Interface edits in a nanobody designed against a CBS domain-containing protein

The nanobody covered a mostly helical surface of its target, a CBS domain-containing protein. Two helical segments and their neighboring loops presented a mixture of aliphatic side chains, methionines, arginines and aspartates. All structures and outcomes here were computed, and no nanobody was made or assayed.

Target sequence: MAQHISEIMTADPITVEPRTTLSEVARLMRDEDFGEVLISDQDQLRGVVTDRDLVVRAMADARDVNSTYAQDVCSSDVVTCAPDAEIDEAVRLMRENAVRRLPVVDGDELVGTVTIGDLALERDPHSALADVSSAEPNR

Starting nanobody sequence: EVQLVESGGGLVQPGRSLTLSCAASGFTFSDYTMGWYRQAPGKQRELVAAIFLTRPIYADSVKGRFTISRDNAKNSIYLQMNSLRPEDTALYYCAAINLFNSGKSYWGQGTQVTVSS

Backbone model:
């Protein structure tokens, strides 16, 4: 049984740079089936852009999605956890903050991500035995 | 010529329901992210609901009460508005944008919804 987030996290997470355009972000969301994309600058987490941010901020501002950047629409108040955090702590953070995914940061360095699906499998092995599709589109 | 034509607005009592429709033409409908926005007098325009890819996205103030749907065969989107409140009173706009390539937002003329006793 895993005791720490680093044991179950997805290392080397998919990120974009701050000056990535909104159209590139939208394509990444489509192609990877993500509802959100992490912004990293030299391995440091800078923020998150969600599909809500695209719809709310890009459309309302009537901006060209090829000249508006991830940094211009992102949220910098991102809930994270440490790689040595216990599984129960990550569950608590997701519940308290109503998030389904946590970036894993060591200091300011982004080292991975963990999803609610990852935590559910560790806390309830019976879910894995139910043979439901375990591919979650928004990991 | 791009056209977005809203319909279905009106005057209703609190607690009642309305369905808004938006008919679109002049672009390849399936390529566009579609949504409903609203603007009350003296307020900024705000998102009500949108469909991004296949996922509906709702403003917190309407979640659980409003339902957006999309019919690509009819080039239309709809907004089912249940349990209407006076604070839902606004001009409701249909909007379209191709987030994946490039483009301006296209906007309809709006349909008025007034919730008042």
């Amino acid at each position: 049984m895993a005791q720490h987030i680093s044991e179950i996290m997805t290392a080397d997470p998919i990120t974009v740079e701050p000056r990535t355009t909104l159209s590139e972000v939208a394509r990444l969301m489509r192609d990877e089936d993500f509802g959100e994309v992490l912004i990293s600058d030299q391995d440091q987490l800078r923020g998150v852009v969600t599909d809500r941010d695209l719809v709310v901020r890009a459309m309302a501002d009537a901006r060209d999605v090829n000249s508006t950047y991830a940094q211009d629409v992102c949220s910098s108040d991102v809930v994270t956890c440490a790689p040595d955090a216990e599984i129960d702590e990550a569950v608590r953070l997701m519940r308290e903050n109503a998030v389904r995914r946590l970036p894993v940061v060591d200091g300011d360095e982004l080292v991975g991500t963990v999803t609610i699906g990852d935590l559910a499998l560790e806390r309830d092995p019976h879910s894995a035995l139910a043979d439901v599709s375990s591919a979650e589109p928004n990991r | 010529e791009v056209q977005l034509v809203e319909s279905g607005g009106g005057l209703v009592q609190p607690g009642r329901s309305l369905t808004l429709s938006c008919a679109a033409s002049g672009f390849t409908f399936s390529d566009y992210t579609m949504g409903w926005y609203r603007q009350a007098p003296g307020k900024q325009r705000e998102l009500v609901a949108a469909i991004f890819l296949t996922r509906p996205i709702y403003a917190d103030s309407v979640k659980g009460r409003f339902t957006i749907s999309r019919d690509n065969a009819k080039n239309s989107i709809y907004l089912q508005m249940n349990s209407l409140r006076p604070e839902d009173t606004a001009l409701y706009y249909c909007a379209a944008i191709n987030l994946f390539n490039s483009g301006k937002s296209y906007w309809g003329q709006g349909t008025q919804v007034t919730v008042s006793s």

Residues are numbered sequentially along each chain, not by an antibody scheme. The helical parts of the target site ran from Ser23 to Arg30 and from Asp51 to Ala60, with Asp33, Phe34, Gly35, Val65 and Asn66 in loops. The binder met them with CDR2, CDR3 and part of its framework. Each trial was built on and compared with the template, meaning the best design up to that point.

Trial 1. R55G, in CDR2, gave a large predicted loss of binding. Binder Arg55 had formed salt bridges with target Asp33 and Asp51 and a hydrogen bond to the backbone of Phe34. With glycine, the nanobody could not be placed reliably on the target. This suggested that the long, cationic side chain anchored the complex by joining acidic groups on a loop and a helix. The starting design remained the template.

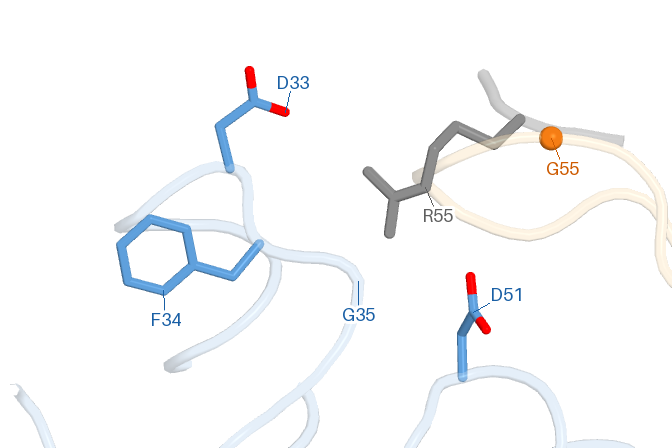
R55G beside target Asp33, Phe34 and Asp51, with the old side chain in gray, the new one in orange and target residues in blue. Here and below, any dashes link polar atoms that lie close in one sampled model; some don't hold up in repeat predictions, and the text doesn't count them.

Trial 2. F100G, in CDR3, was computed to be strongly unfavorable and was dropped. The ring of binder Phe100 had rested against target Ala26, Arg27 and Arg30. Glycine preserved the backbone hydrogen bond to Arg27 but none of the packing. A new contact between binder Leu99 and target Ala26 was apparently a poor substitute for a ring able to cover the nonpolar parts of the arginines.

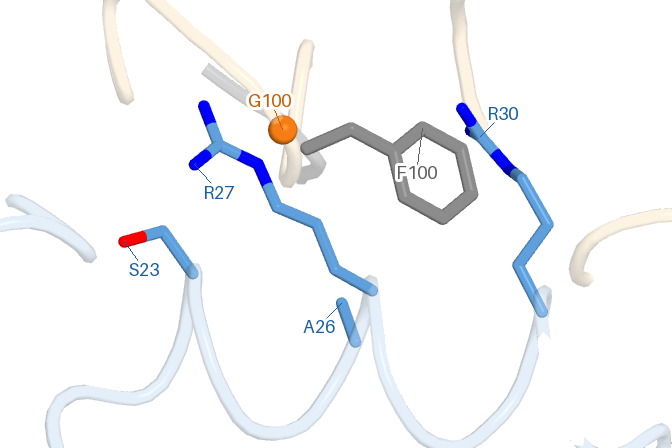
F100G with target Ser23, Ala26, Arg27 and Arg30.

Trial 3. S102T and K104E, both in CDR3, were together predicted to boost binding and entered the template. Binder Ser102 had only grazed target Asp64, Val65 and Asn66, whereas Thr102 made a backbone hydrogen bond to Asn66. Binder Phe52 also gained contact with target Val55. Neither residue at position 104 touched the target consistently. The branched threonine may have steadied the loop, but the contributions of the two edits were not separated.

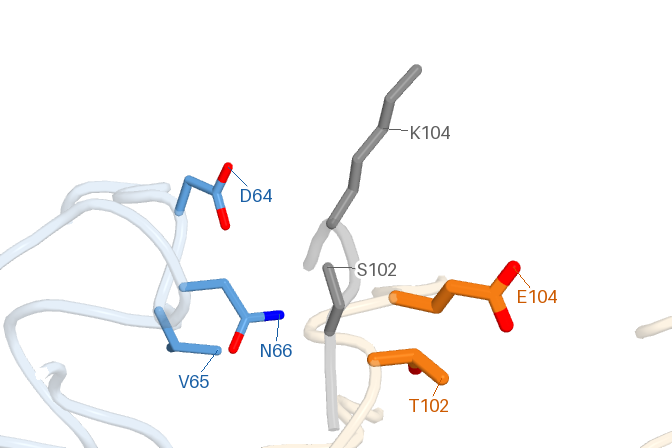
S102T and K104E with target Asp64, Val65 and Asn66.

Trial 4. With F52W, in CDR2, predicted affinity was lower, so phenylalanine stayed. Binder Phe52 had sat between the helices against target Met29, Asp51, Leu54 and Val55. Tryptophan kept these partners and reached Ala26, but binder Leu47 and Ala50 lost contact with target Val55. The larger ring may have held its neighbors away from the helix.

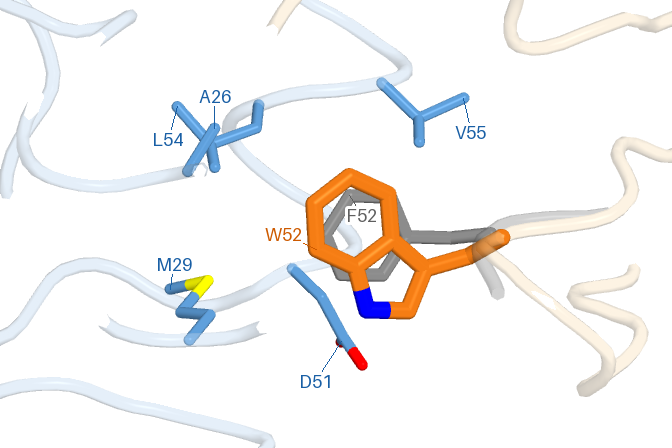
F52W among target Ala26, Met29, Asp51, Leu54 and Val55.

Trial 5. I97F, in CDR3, left predicted affinity about the same and was not adopted. Binder Ile97 had touched target Ala58 and Met59, while phenylalanine touched only Met59. The position seemed to accommodate an aromatic ring without profiting from it.

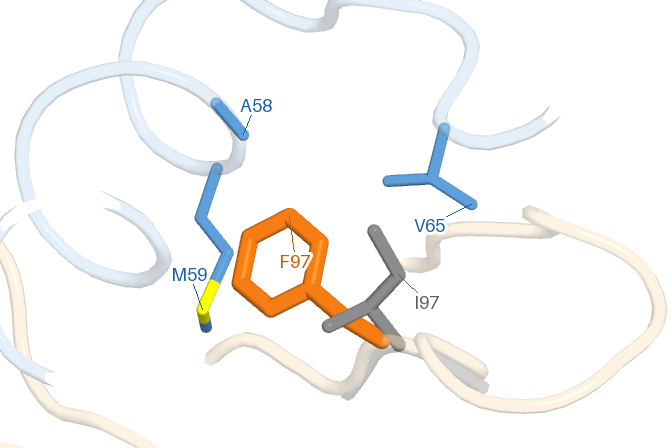
I97F near target Ala58, Met59 and Val65.

Trial 6. N101Y, in CDR3, produced a predicted gain and was carried forward. Binder Asn101 had offered only a backbone hydrogen bond to target Asn66. Tyrosine retained it, lay against target Arg27 and formed a hydrogen bond to Arg30. A ring with a polar tip plausibly suited arginines, which combine a nonpolar stem with a charged end. Elsewhere, binder Thr33 met target Met59, binder Tyr37 bonded to the Met59 backbone, and binder Leu47 replaced Tyr37 against target Ala60. Binder Leu47 and Ala50 both left target Val55.

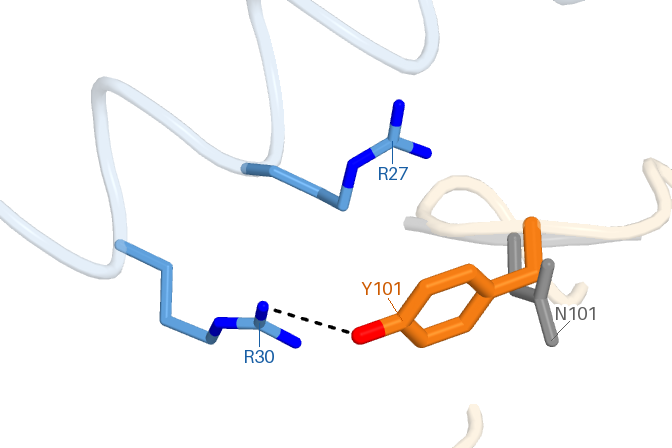
N101Y with target Arg27 and Arg30.

Trial 7. I97V, in CDR3, was computed to be favorable and joined the template. Valine contacted target Met59 just as isoleucine had, and nothing changed elsewhere, so the contacts did not explain the gain. The shorter side chain may simply have fitted more easily.

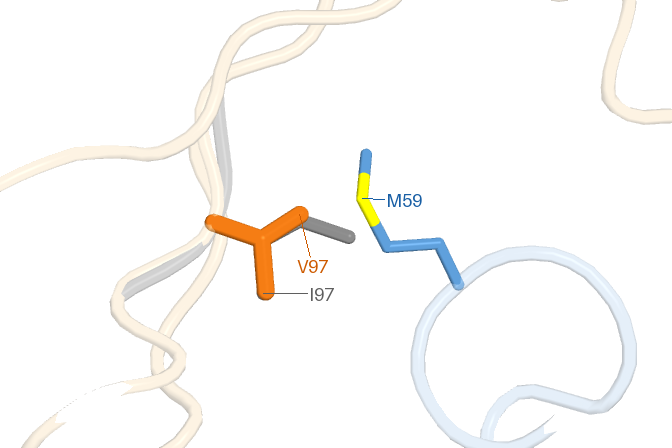
I97V beside target Met59.

Trial 8. L99I and F100L, adjacent in CDR3, were predicted to diminish binding, and neither was kept. Binder residue 99 moved from target Met59 to Val55 and Ala58, while binder Leu100 held target Ala26 and Arg27 but no longer reached Arg30. Binder Ile57 gained contact with target Asp51. The grip on target Met59 also loosened: binder Thr33 and Leu47 stopped touching it, and Tyr37 lost its hydrogen bond to that residue's backbone. Either edit could have been responsible.

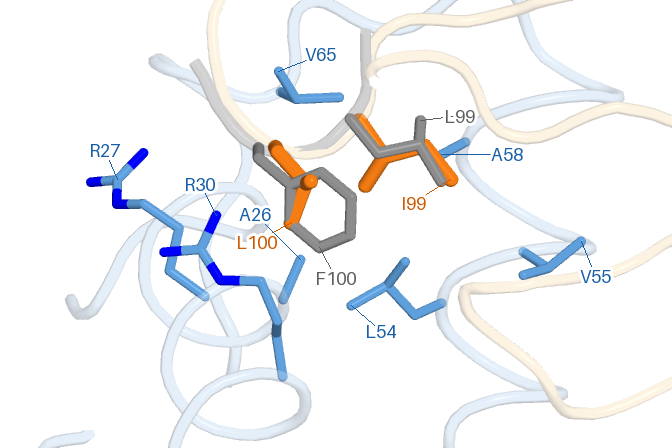
L99I and F100L with target Ala26, Arg27, Arg30, Val55 and Ala58.

Trial 9. L53D and R55Y, both in CDR2, led to a predicted loss, leaving the template unchanged. Binder Tyr55 touched and hydrogen-bonded to target Asp51, but the arginine's salt bridges and its bond to the target Phe34 backbone were gone. Binder Asp53 lay against target Arg30, as leucine had, without forming a salt bridge. Binder Thr33, Tyr37 and Leu47 lost the same Met59 contacts as in trial 8, with the latter two turning to target Val55. Lost charge pairing was a likely cause, although neither edit was isolated.

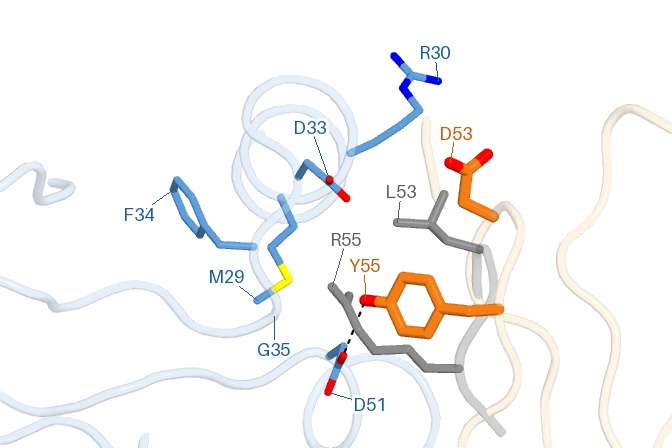
L53D and R55Y with target Arg30, Asp33, Phe34 and Asp51.

Trial 10. Y58K, in CDR2, was computed to be roughly neutral, and tyrosine was retained. Both residues bonded to target Arg52 through the binder's backbone, which probably explained the tolerance of such a different side chain. Binder Arg55 added packing against target Asp51 without evident benefit.

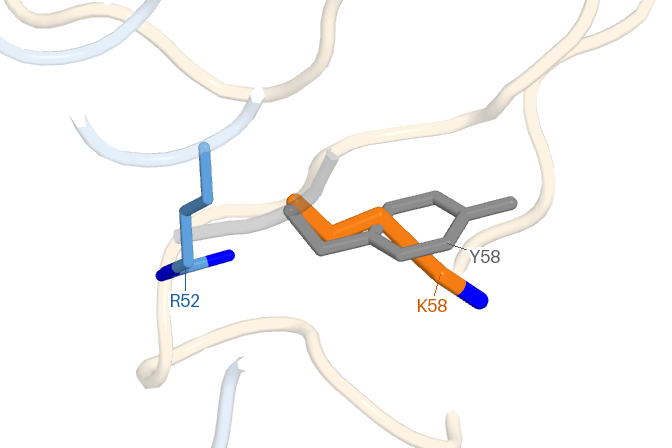
Y58K beside target Arg52.

Trial 11. After S30R, in CDR1, predicted affinity was essentially unchanged, and the edit was set aside. Neither serine nor arginine at this binder position made lasting contact with the target, so the added charge apparently had no partner.

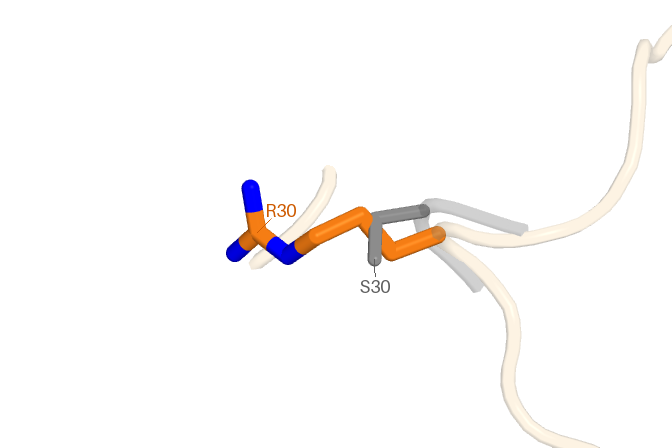
S30R on the binder, with no target residue close enough to be drawn.

Trial 12. L53Q, in CDR2, was predicted to diminish binding and was discarded. Glutamine still lay against target Arg30, but binder Thr33, Tyr37 and Leu47 again gave up contacts with target Met59. Tyr37 bonded instead to the backbone of target Val55, and Leu47 moved onto target Val55 and Val56. Nonpolar leucine may have covered the arginine's stem better than an amide could.

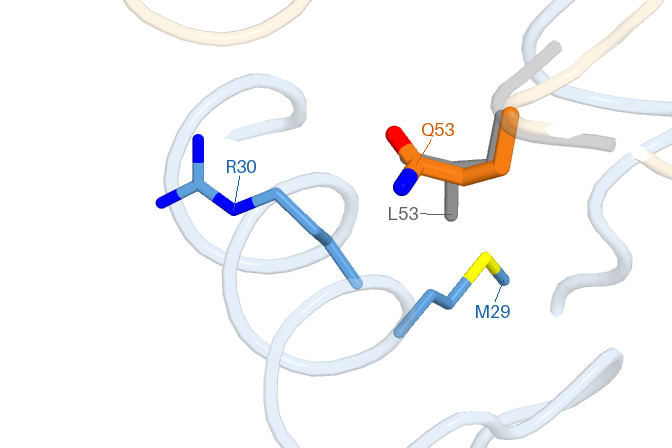
L53Q near target Met29 and Arg30.

Trial 13. With F100D, in CDR3, predicted affinity was much lower, and the template stood. Binder Asp100 formed a salt bridge with target Arg30 and kept its contacts with Arg27, but the ring's packing against Ala26 and Arg30 disappeared. The grip on target Met59 loosened as well. Together with trial 2, this suggested that broad nonpolar coverage mattered more here than a complementary charge.

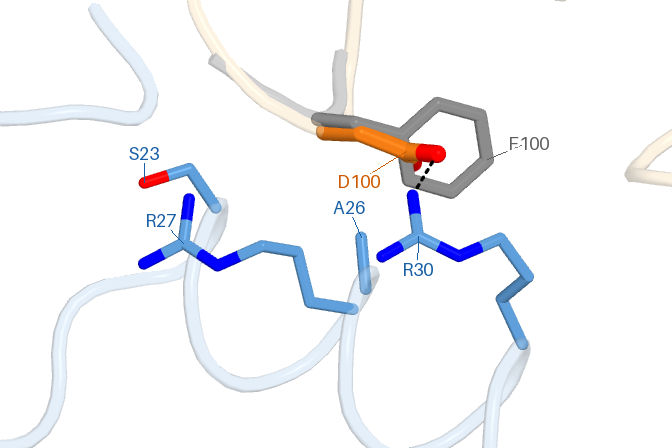
F100D with target Ser23, Ala26, Arg27 and Arg30.

Trial 14. L53K, in CDR2, was computed to be unfavorable and was not kept. Lysine scarcely reached target Arg30, against which leucine had rested, and the contacts around target Met59 rearranged as in trial 12. Charge repulsion may have contributed, but neutral glutamine had also given a predicted loss, so removal of leucine's nonpolar surface was the simpler shared explanation.

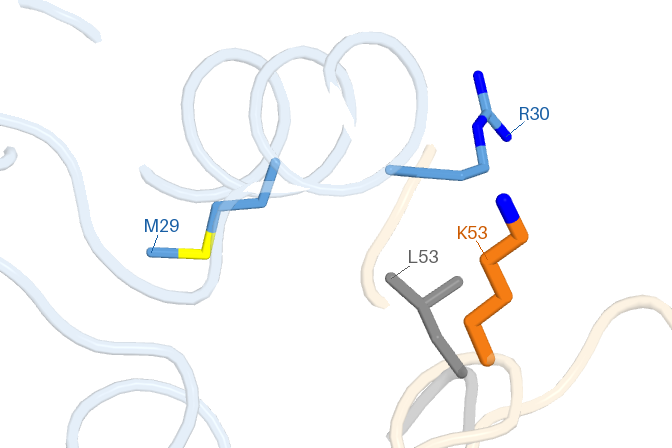
L53K near target Met29 and Arg30.

Trial 15. A50M in CDR2 and Y101H in CDR3 together caused a large predicted loss, and both were dropped. Binder Met50 contacted target Val55, where alanine had contacted Met59. Binder His101 kept the backbone bond to target Asn66 but lost tyrosine's interactions with Arg27 and Arg30. Binder Ser105 and Trp107 reached target Met59 as Thr33, Tyr37 and Leu47 lost contacts with it, and binder Ile57 met target Asp51. Crowding at position 50 and poorer arginine coverage at position 101 were both plausible causes.

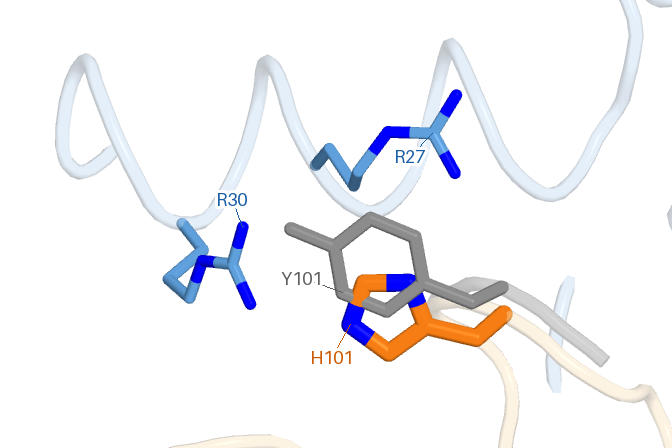
Y101H with target Arg27 and Arg30.

Trial 16. L99K, in CDR3, was predicted to diminish binding sharply, so leucine remained. Binder Leu99 had pressed against target Met59, whereas lysine only brushed Ala26. The nanobody shifted on the target, giving up further Met59 contacts as its framework engaged target Val55 and Val56. The cost of burying a charge in this nonpolar region probably drove the movement.

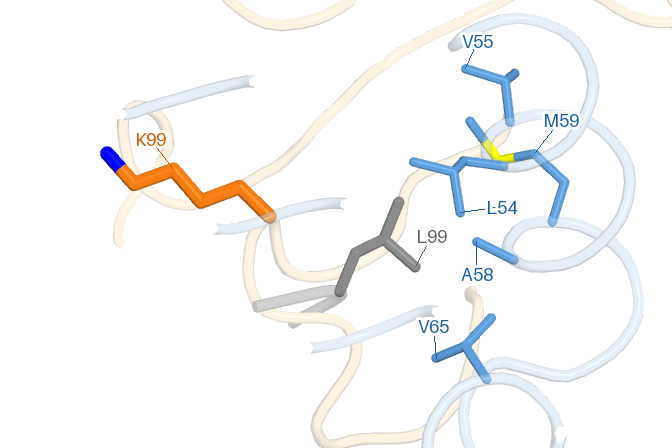
L99K with target Leu54, Val55, Ala58, Met59 and Val65.

Trial 17. V97I and Y101F, both in CDR3, were computed to be strongly unfavorable and were not adopted. Binder Ile97 touched target Ala58 as well as Met59. Binder Phe101 kept its contacts with target Arg27 and Asn66 but, lacking a hydroxyl, lost the hydrogen bond to Arg30. Binder Leu47 and Ala50 left target Met59 amid other framework rearrangements. Because V97I reversed the predicted gain of trial 7, the loss could not be assigned to the hydroxyl alone.

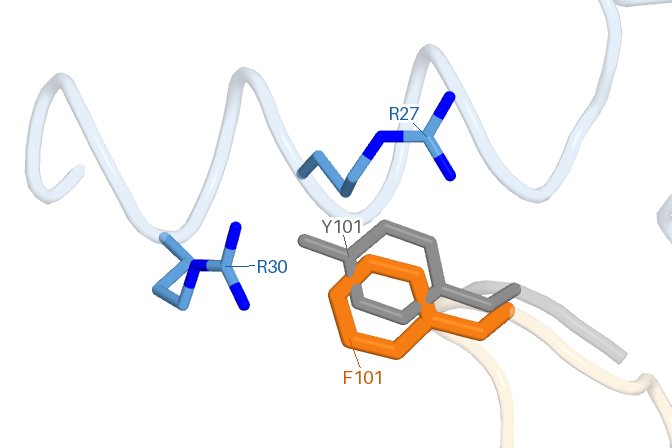
Y101F with target Arg27 and Arg30.

The best design overall was the template established in trial 7, carrying I97V, N101Y, S102T and K104E. Its predicted affinity was much higher than that of the starting design, and its interface was modelled with confidence.

Final nanobody sequence: EVQLVESGGGLVQPGRSLTLSCAASGFTFSDYTMGWYRQAPGKQRELVAAIFLTRPIYADSVKGRFTISRDNAKNSIYLQMNSLRPEDTALYYCAAVNLFYTGESYWGQGTQVTVSS

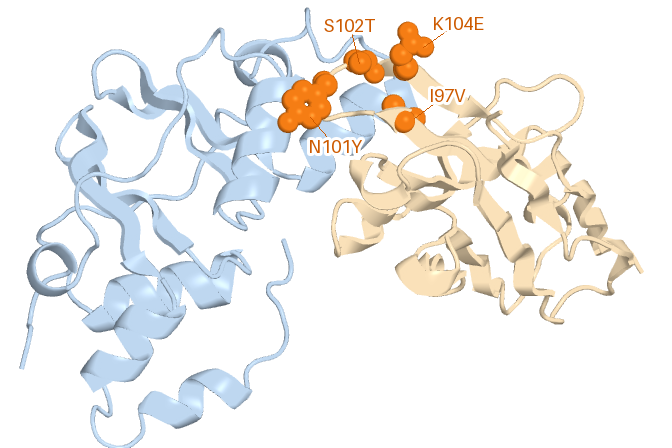
The whole final complex, with the target in pale blue, the binder in pale orange and the side chains that differ from the start as orange spheres.

Against this target, the predictions favored a binder with arginine at position 55 to pair with target Asp33 and Asp51, and phenylalanine at position 52 between the helices. Target Arg27 and Arg30 were best covered by nonpolar and aromatic side chains, namely binder Leu53, Phe100 and Tyr101, with the tyrosine adding a hydrogen bond. Target Met59 was enclosed by binder Thr33, Tyr37, Leu47, Ala50, Val97 and Leu99, and many predicted losses coincided with a loosening of this group. Binder Thr102 and Glu104 were favored as a pair, while positions 30 and 58 were indifferent to the one substitution tried at each. The predictions argued against removing the binder's Arg55, enlarging Phe52, placing polar or charged residues at position 53, putting lysine at position 99, or giving up the ring at position 100, even in exchange for a salt bridge.